# An antibody Fv against a carboxypeptidase regulatory-like domain

The target is a carboxypeptidase regulatory-like domain-containing protein from Pirellulaceae, possibly just one domain of it.

Target sequence: MKTVIPSWIVPALLLLGLTGCGSGNSGTVSGTLTVDGEPSGGYFVYFEPTDGNAEAVGGAVADGSYSLTYGRGSTQIPVGEYRVYVTPTDLIDNVPMPKVKVEADYLNRDKTTLVKKVEAGTNVIDLEIPSRKGK

The site combines a strand surface, which carries Phe44, Tyr46 and Tyr85, with loops around Arg72 and Asp90 to Asp93. The binder is an antibody Fv.

Starting design: VH: QVQLVQSGSELKKPGASVKVSCKASGYTFTDSTMNWVRQAPGQGLEWMGWIKIEHRFRTYAQGFTGRFVFSLDTSVSTAYLQISSLKAEDTAVYYCARSTKIKISERSYTYIMDVWGQGTTVTVSS VL: DIQMTQSPSTLSASVGDRVTITCRASQSISTYLAWYQQKPGKAPKLLIYKASTLQSGVPSRFSGSGSGTEFTLTISSLQPDDFATYYCQQNLDGIYTFGQGTKLEIK

Modelled complex:
């Protein structure tokens, strides 16, 4: 047993480790929202931890894409399992309502069946949600 | 009657922590947003951020993303501001203020901070 | 962040005067502006929202106007109870910003 690492590689390994090791308890999350396969806007996505911790994270959907933040300016989302739901965004004036309504359970924190796992590093999590039937 | 009642004044040493409470009554706590606003002695109002209570989703203003934590206990309709590693410059009055959504038109809303707590003075000195 | 600049910083006036306080935004905020009154040792009180809508219970001598980047608060006939500090606040994008305040003092 022996570890042979050239001295000039060790600094490079430490620098490379910073890109991955610094997120051992957290990761970034981005992805798409599609409703019946079509990109959707006008929603806000919430990820709520399933482990009873009350601090949710979220992000607005722009042109069918979203990114999560944890507190203002942080993209490092704690590792864990999350319930996922959406709401029509209402944070600013003149935001168009979503053209297609999602099935009601996915608007509800307690009824959503979407569960996603956030791991350390980069997470791309695409969300496919069925539309609400018109009648 | 809508009311926000905050905890009493605190005298702390640098490095300590403080937890300010804001108890709501007279409305449905989870239907609103709770803001925190700081006012240092002789200074203006400074918005620290809000928590959207129903979603447990927090937004912190720039400069408040570190030692400041918003939390809730919905069973007693209470919001909390916790400040850790207190510094002398944290000396201020801290207000909670609820904001509510007011419909302006079919697709337009605004938020107003219509009800304020009485303020909690936190003093940090050696 | 959207910066809000109030002028003047201090205003001296007499009972009965008409006073005007100005607030300027660093970018357009449409009409998403509120005005608050604060007396020493008291919490702020909402006066006006959406630039010109008077909050319930606020005397009609208070009025607000403006849109885009320039806004005014006017008190048509100043009363003793009106000597206070006044703040504008923008609420366009879920990030709120106060002006630095205008202290209205008795002359």

Binder residues are marked HC (heavy chain) or LC (light chain), and unmarked residues belong to the target. Numbering is sequential along each chain. Every structure and effect described here comes from computation, with nothing measured.

## CDR-H2 and the strand surface

In the HC His55Glu + HC Arg58Pro variant, predicted recognition of the target is far poorer. HC His55 lies against Tyr46 and Tyr85 and hydrogen-bonds to the latter, while HC Arg58 rests on Glu55. The variant cannot be placed reliably. A carboxylate may suit the aromatic surface badly, or proline may distort the loop.

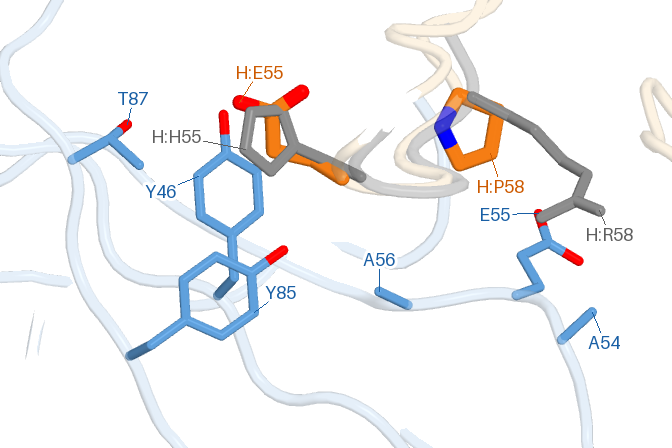
HC His55Glu + HC Arg58Pro near Tyr46, Glu55 and Tyr85, with old side chains gray, new ones orange and target residues blue. In every panel, a dashed line is a polar contact in that particular model; some don't hold up in repeat predictions, and the text doesn't count them.

Once HC Phe57Val + HC Tyr111Phe + LC Gly94Ser is made, the binder is expected to grip far more loosely than the running best. No dependable complex emerges. Valine is probably too small to replace HC Phe57 across Phe44, Tyr46, Val57 and Gly58. The candidate also removes the hydroxyl of HC Tyr111, which bonds to the Asp90 backbone, and adds a side chain near Leu91 and Ile92.

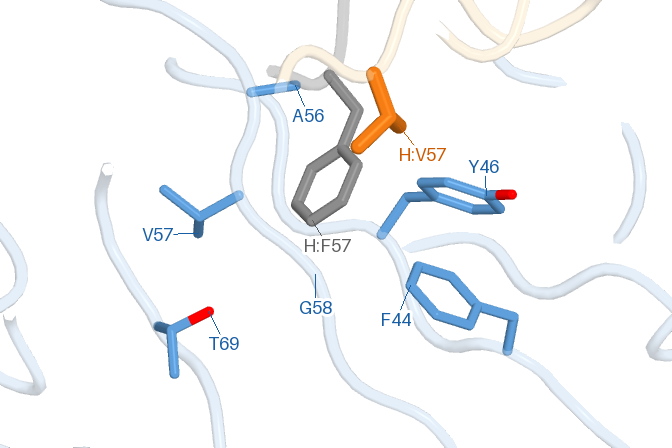
HC Phe57Val beside Phe44, Tyr46, Val57 and Gly58.

## The CDR3 loops and neighboring CDR-H2

Status of HC Tyr111Arg + LC Leu92Tyr: predicted affinity improves over the running best. In CDR-H3, arginine keeps the hydrogen bond to the Asp90 backbone, adds a salt bridge to that residue, and bonds to Asp93 through its own backbone. In CDR-L3, tyrosine engages Asn94, where leucine only grazed Ile92 and Asp93. Positive charge plausibly suits this acidic loop, though either substitution could drive the gain. Both carry forward.

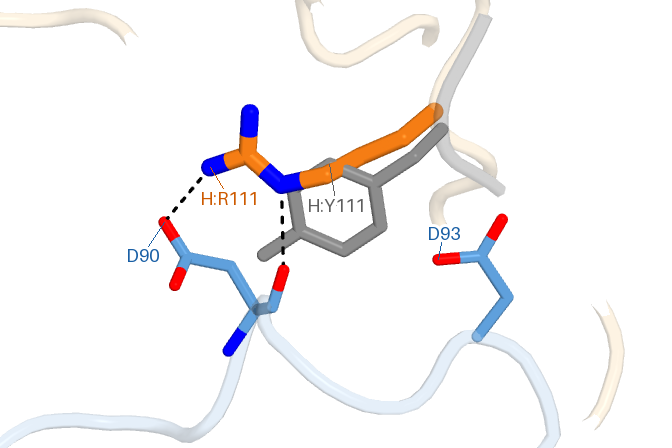
HC Tyr111Arg with Asp90 and Asp93, the old binder overlaid on the new pose.

In the HC His55Tyr + LC Asp93Val variant, modelled recognition falls steeply, and the binding arrangement is uncertain. LC Asp93 only brushes Ile92 and Asn94, so suspicion leans toward the larger ring at HC 55, which may crowd Tyr46 and Tyr85.

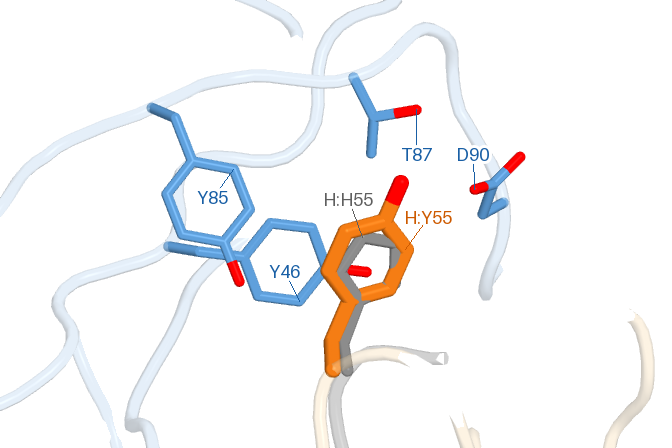
HC His55Tyr among Tyr46, Tyr85, Thr87 and Asp90.

With HC Ile102Val + HC Thr110Tyr + LC Asp93Asn, the binder should grip about as tightly as the running best, by prediction. HC 102 makes no lasting contact in either form, and LC 93 stays peripheral. HC 110 loses its hydrogen bond to Asp93, which suggests that bond is dispensable here. The running best is unchanged.

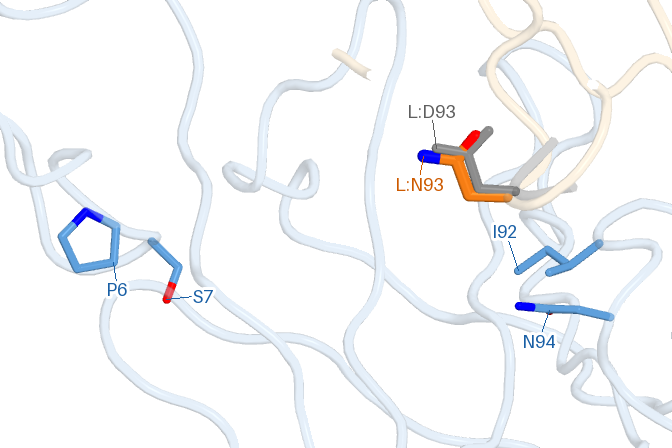
LC Asp93Asn near Ile92 and Asn94.

Status of HC Phe57Met + HC Tyr109Val: computed affinity is greatly diminished. Methionine still reaches Phe44, Tyr46 and Val57 but leaves Gly58 and Leu91, while valine gives up the tyrosine's contact with Met97. A flexible chain may cover the strand surface less well than a flat ring.

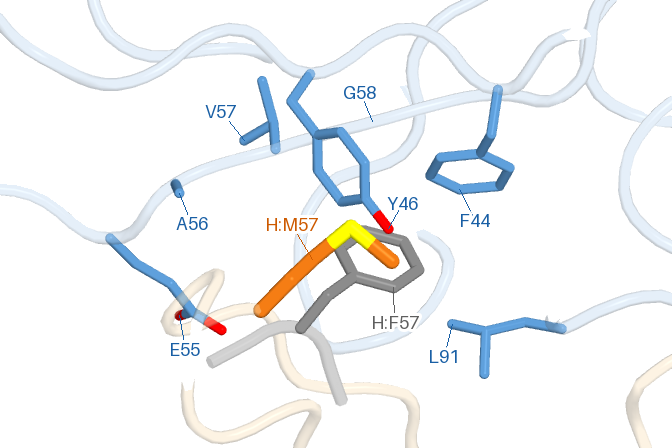
HC Phe57Met with Phe44, Tyr46, Val57, Gly58 and Leu91.

In the HC Phe57Pro + HC Lys101Thr variant, recognition is predicted to be much poorer, with no trustworthy placement. The candidate removes both the ring over the strands and the salt bridge from HC Lys101 to Asp90. Either loss could explain the result.

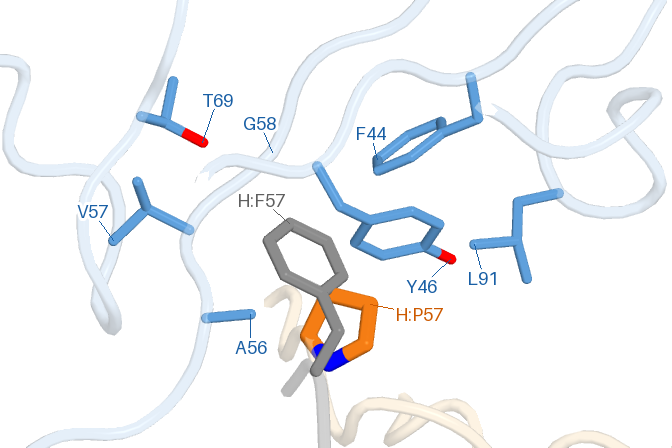
HC Phe57Pro facing Phe44, Tyr46, Val57 and Gly58.

Once HC His55Arg + HC Arg58Gly + HC Thr59Ile is made, the modelled grip is looser than that of the running best. HC Arg55 leaves Tyr85 and forms a salt bridge with Asp90, while HC Lys52 loses its own, so the new charge may merely displace an existing partner. Glycine trades a salt bridge with Glu55 for a backbone hydrogen bond. HC 59 stays out of steady contact.

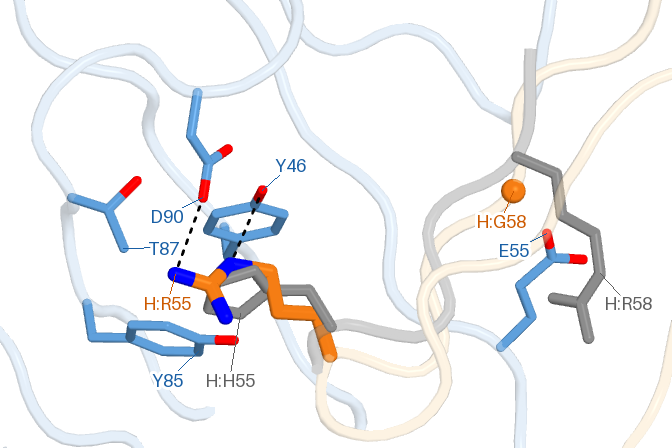
HC His55Arg + HC Arg58Gly with Tyr46, Glu55, Tyr85 and Asp90.

Status of HC Tyr109Ala + LC Tyr92Val: expected affinity rises above the running best. The smaller side chains give up contacts with Met97 and Asn94 respectively, so local contacts do not explain the gain. However, the Fv repositions: HC Phe57 now also reaches Ala56 and Tyr70, and HC Tyr60 pairs backbone to backbone with Gly71. This seating may outweigh the losses. Both substitutions are kept.

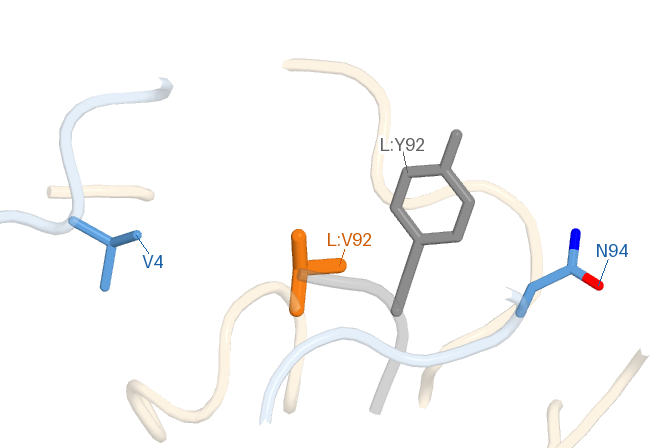
LC Tyr92Val near Val4 and Asn94.

In the HC Lys52Gln + LC Asn91Tyr variant, computed recognition is far weaker. Glutamine in CDR-H2 touches Leu91 but cannot replace the lysine's salt bridge to Asp90, and LC 91 only skims Asp93 in either form. The Fv moves, losing the HC Phe57 contact with Tyr70 and the HC Tyr60 bonds to Gly71 and Arg72. The missing charge is a likely contributor.

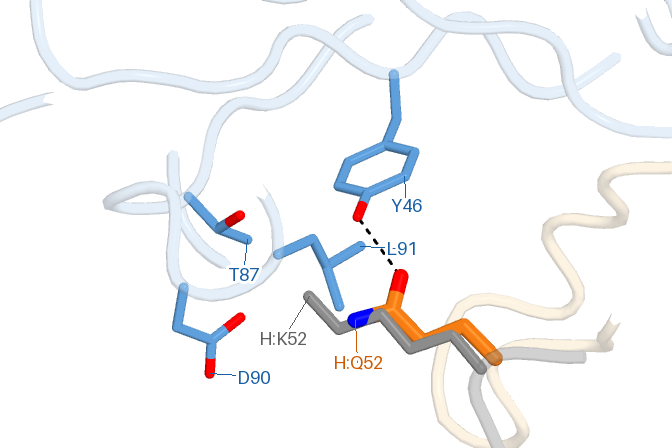
HC Lys52Gln with Tyr46, Asp90 and Leu91.

## The Tyr46, Tyr85 and Thr87 patch and the Asp90 loop

Once HC His55Pro + HC Ala109Tyr is made, the binder is predicted to grip more tightly than the running best. Proline gives up hydrogen bonds to Tyr85 and Arg109 but nestles against Tyr46, Tyr85 and Thr87. Its compact, nonpolar ring may fit this patch well and stiffen the loop. The restored HC Tyr109 regains Met97 and may share the credit. Both carry forward.

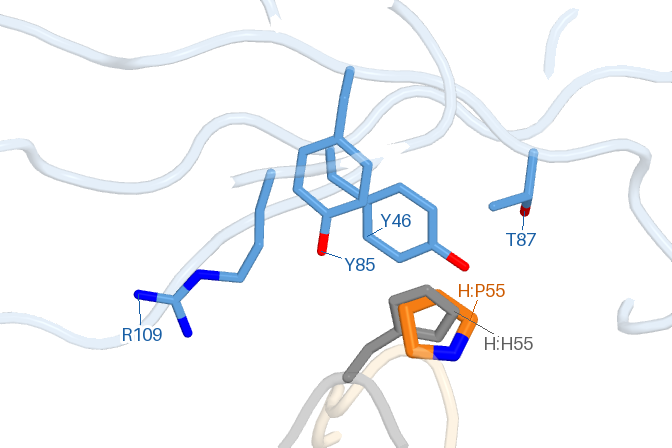
HC His55Pro with Tyr46, Tyr85, Thr87 and Arg109.

Status of HC Pro55Phe + LC Val92Thr: modelled affinity drops sharply. Phenylalanine retains only Thr87, losing both tyrosines, which suggests that shape matters more here than hydrophobicity alone. LC 92 also loses its backbone pairing with Asp93.

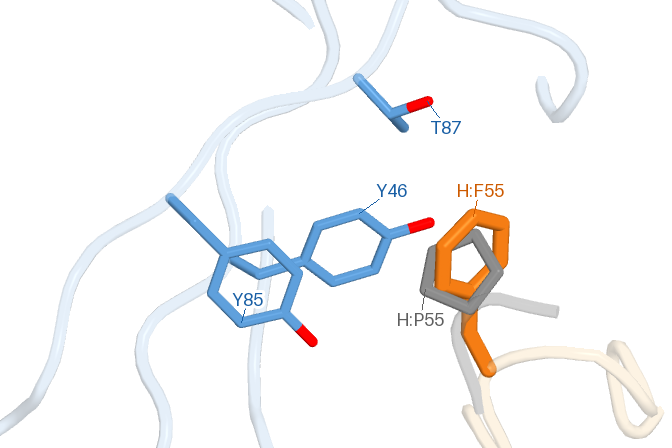
HC Pro55Phe beside Tyr46, Tyr85 and Thr87.

In the HC Ser108Tyr + HC Thr110Tyr + HC Arg111Tyr variant, expected recognition is far poorer, and no reliable complex forms. HC Ser108 only grazes Pro96, but the other substitutions remove a hydrogen bond to Asp93 and a salt bridge to Asp90. Tyrosine was tolerated at HC 110 and at HC 111 in earlier designs, so combined bulk may add to the loss of charge.

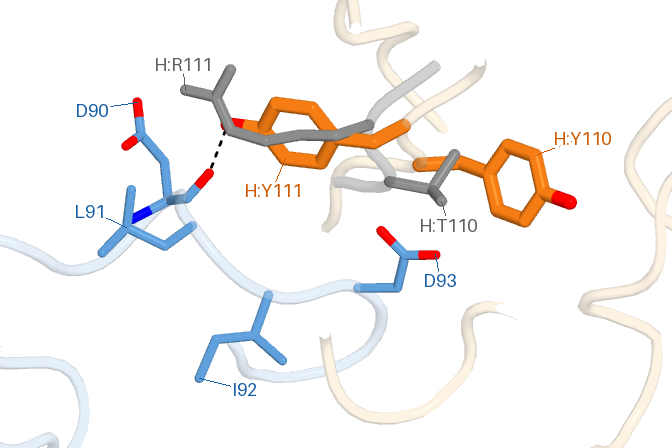
HC Arg111Tyr + HC Thr110Tyr along Asp90, Leu91, Ile92 and Asp93.

With HC Ser108Gln + LC Val92Tyr + LC Asp93Asn, the computed grip is tighter than that of the running best. LC Tyr92 lies against Asn94 and hydrogen-bonds to it, including backbone to backbone, whereas valine paired with Asp93. LC Asn93 keeps a backbone bond to Tyr70, and HC Gln108 just brushes Asp93. The Asn94 contacts are the most visible gain, though their effect is not isolated. All three substitutions are kept.

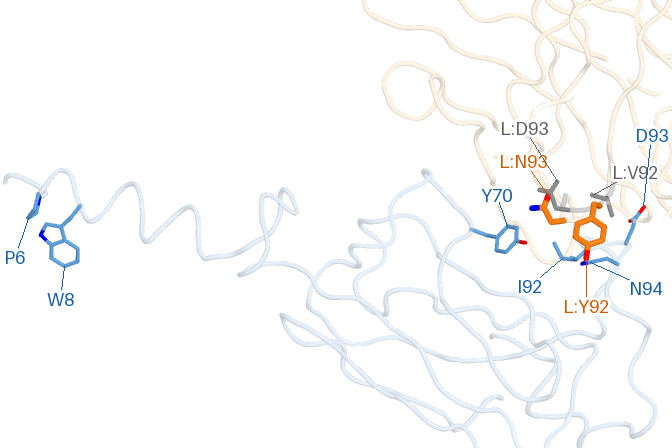
LC Val92Tyr + LC Asp93Asn with Tyr70, Asp93 and Asn94.

Status of HC Pro55His + HC Thr110Glu: predicted affinity falls far below the running best. Histidine recovers its hydrogen bond to Tyr85 but lacks the Thr87 contact, and HC Phe57 slips off Val57 and Tyr70. Glutamate loses the threonine's bond to Asp93 and may repel that carboxylate. Since histidine served in earlier designs, the added charge may account for much of the drop.

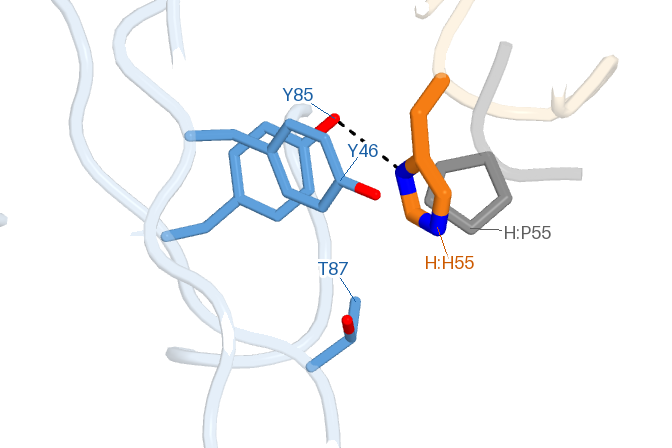
HC Pro55His with Tyr46, Tyr85 and Thr87.

In the HC Trp50Glu + HC Pro55Ser + HC Tyr109Met variant, modelled recognition is much poorer. Glutamate hardly reaches Leu91, which the tryptophan covered, and serine keeps only Tyr46. Methionine preserves the Met97 contact. Bonds to Gly71 also disappear, so the lost nonpolar packing may unsettle the whole CDR-H2 side.

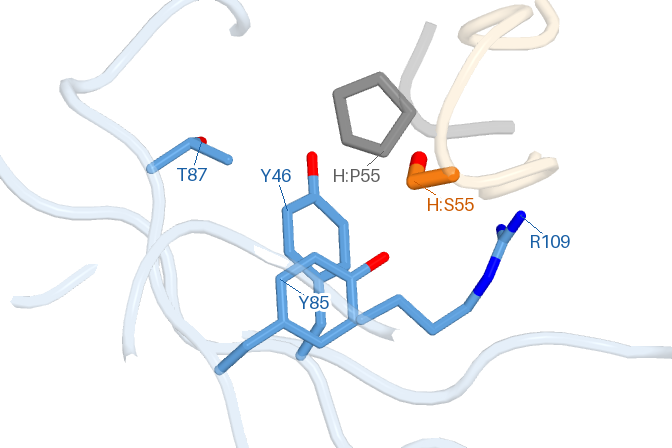
HC Pro55Ser near Tyr46, Tyr85, Thr87 and Arg109.

Once HC Pro55Asp + LC Ile95Asp is made, the binder is expected to grip far more loosely than the running best. HC Asp55 hydrogen-bonds to Tyr46 but leaves Tyr85 and Thr87, and LC Asp95 loses the isoleucine's contact with Tyr70. The Fv shifts and releases Gly71. Carboxylates are costly to shield from water and probably suit neither aromatic surface.

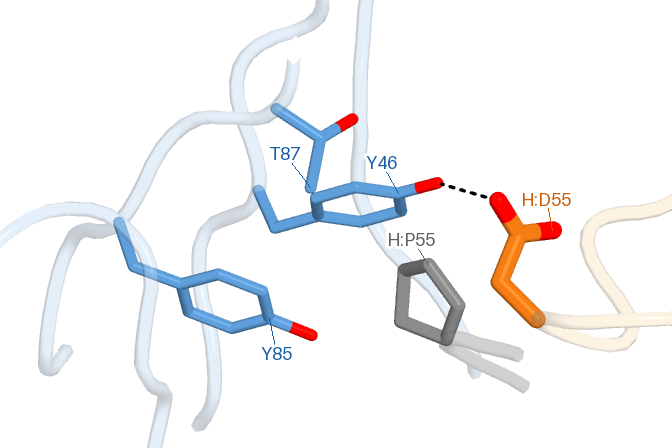
HC Pro55Asp beside Tyr46, Tyr85 and Thr87.

## What the target favors

The best design overall carries HC His55Pro + HC Ser108Gln + HC Tyr111Arg + LC Leu92Tyr + LC Asp93Asn. Its interface is modelled with confidence, and its predicted binding is far better than that of the starting design.

Final design: VH: QVQLVQSGSELKKPGASVKVSCKASGYTFTDSTMNWVRQAPGQGLEWMGWIKIEPRFRTYAQGFTGRFVFSLDTSVSTAYLQISSLKAEDTAVYYCARSTKIKISERQYTRIMDVWGQGTTVTVSS VL: DIQMTQSPSTLSASVGDRVTITCRASQSISTYLAWYQQKPGKAPKLLIYKASTLQSGVPSRFSGSGSGTEFTLTISSLQPDDFATYYCQQNYNGIYTFGQGTKLEIK

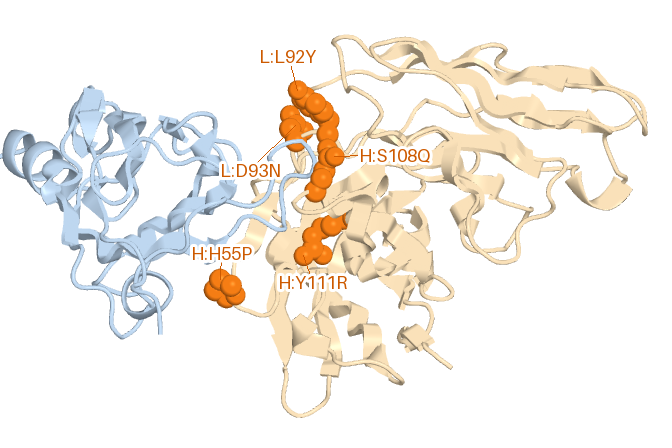
The whole final complex, with the target pale blue, the binder pale orange and side chains that differ from the start as orange spheres.

Every candidate changes several residues, so preferences at single positions are inferences. On the strands, the predictions favor a flat aromatic ring at HC 57, spanning Phe44, Tyr46, Val57 and Gly58, and a compact proline at HC 55 against Tyr46, Tyr85 and Thr87. Nonpolar HC Trp50 and LC Ile95 cover Leu91 and Tyr70, while HC Thr59 and HC Tyr60 hydrogen-bond to the Gly71 backbone.

Around Asp90, the predictions favor positive charge from HC Lys52, HC Lys101 and HC Arg111, with neutral hydrogen-bonding partners such as HC Thr110 and LC Asn91 facing Asp93. Tyrosines at LC 92 and HC 109 meet Asn94 and Met97, although smaller residues can serve there with a different seating.

The predictions disfavor replacing HC Phe57, placing large or charged side chains at HC 55, removing the positive charges near Asp90, and introducing carboxylates against the nonpolar surfaces or beside Asp93.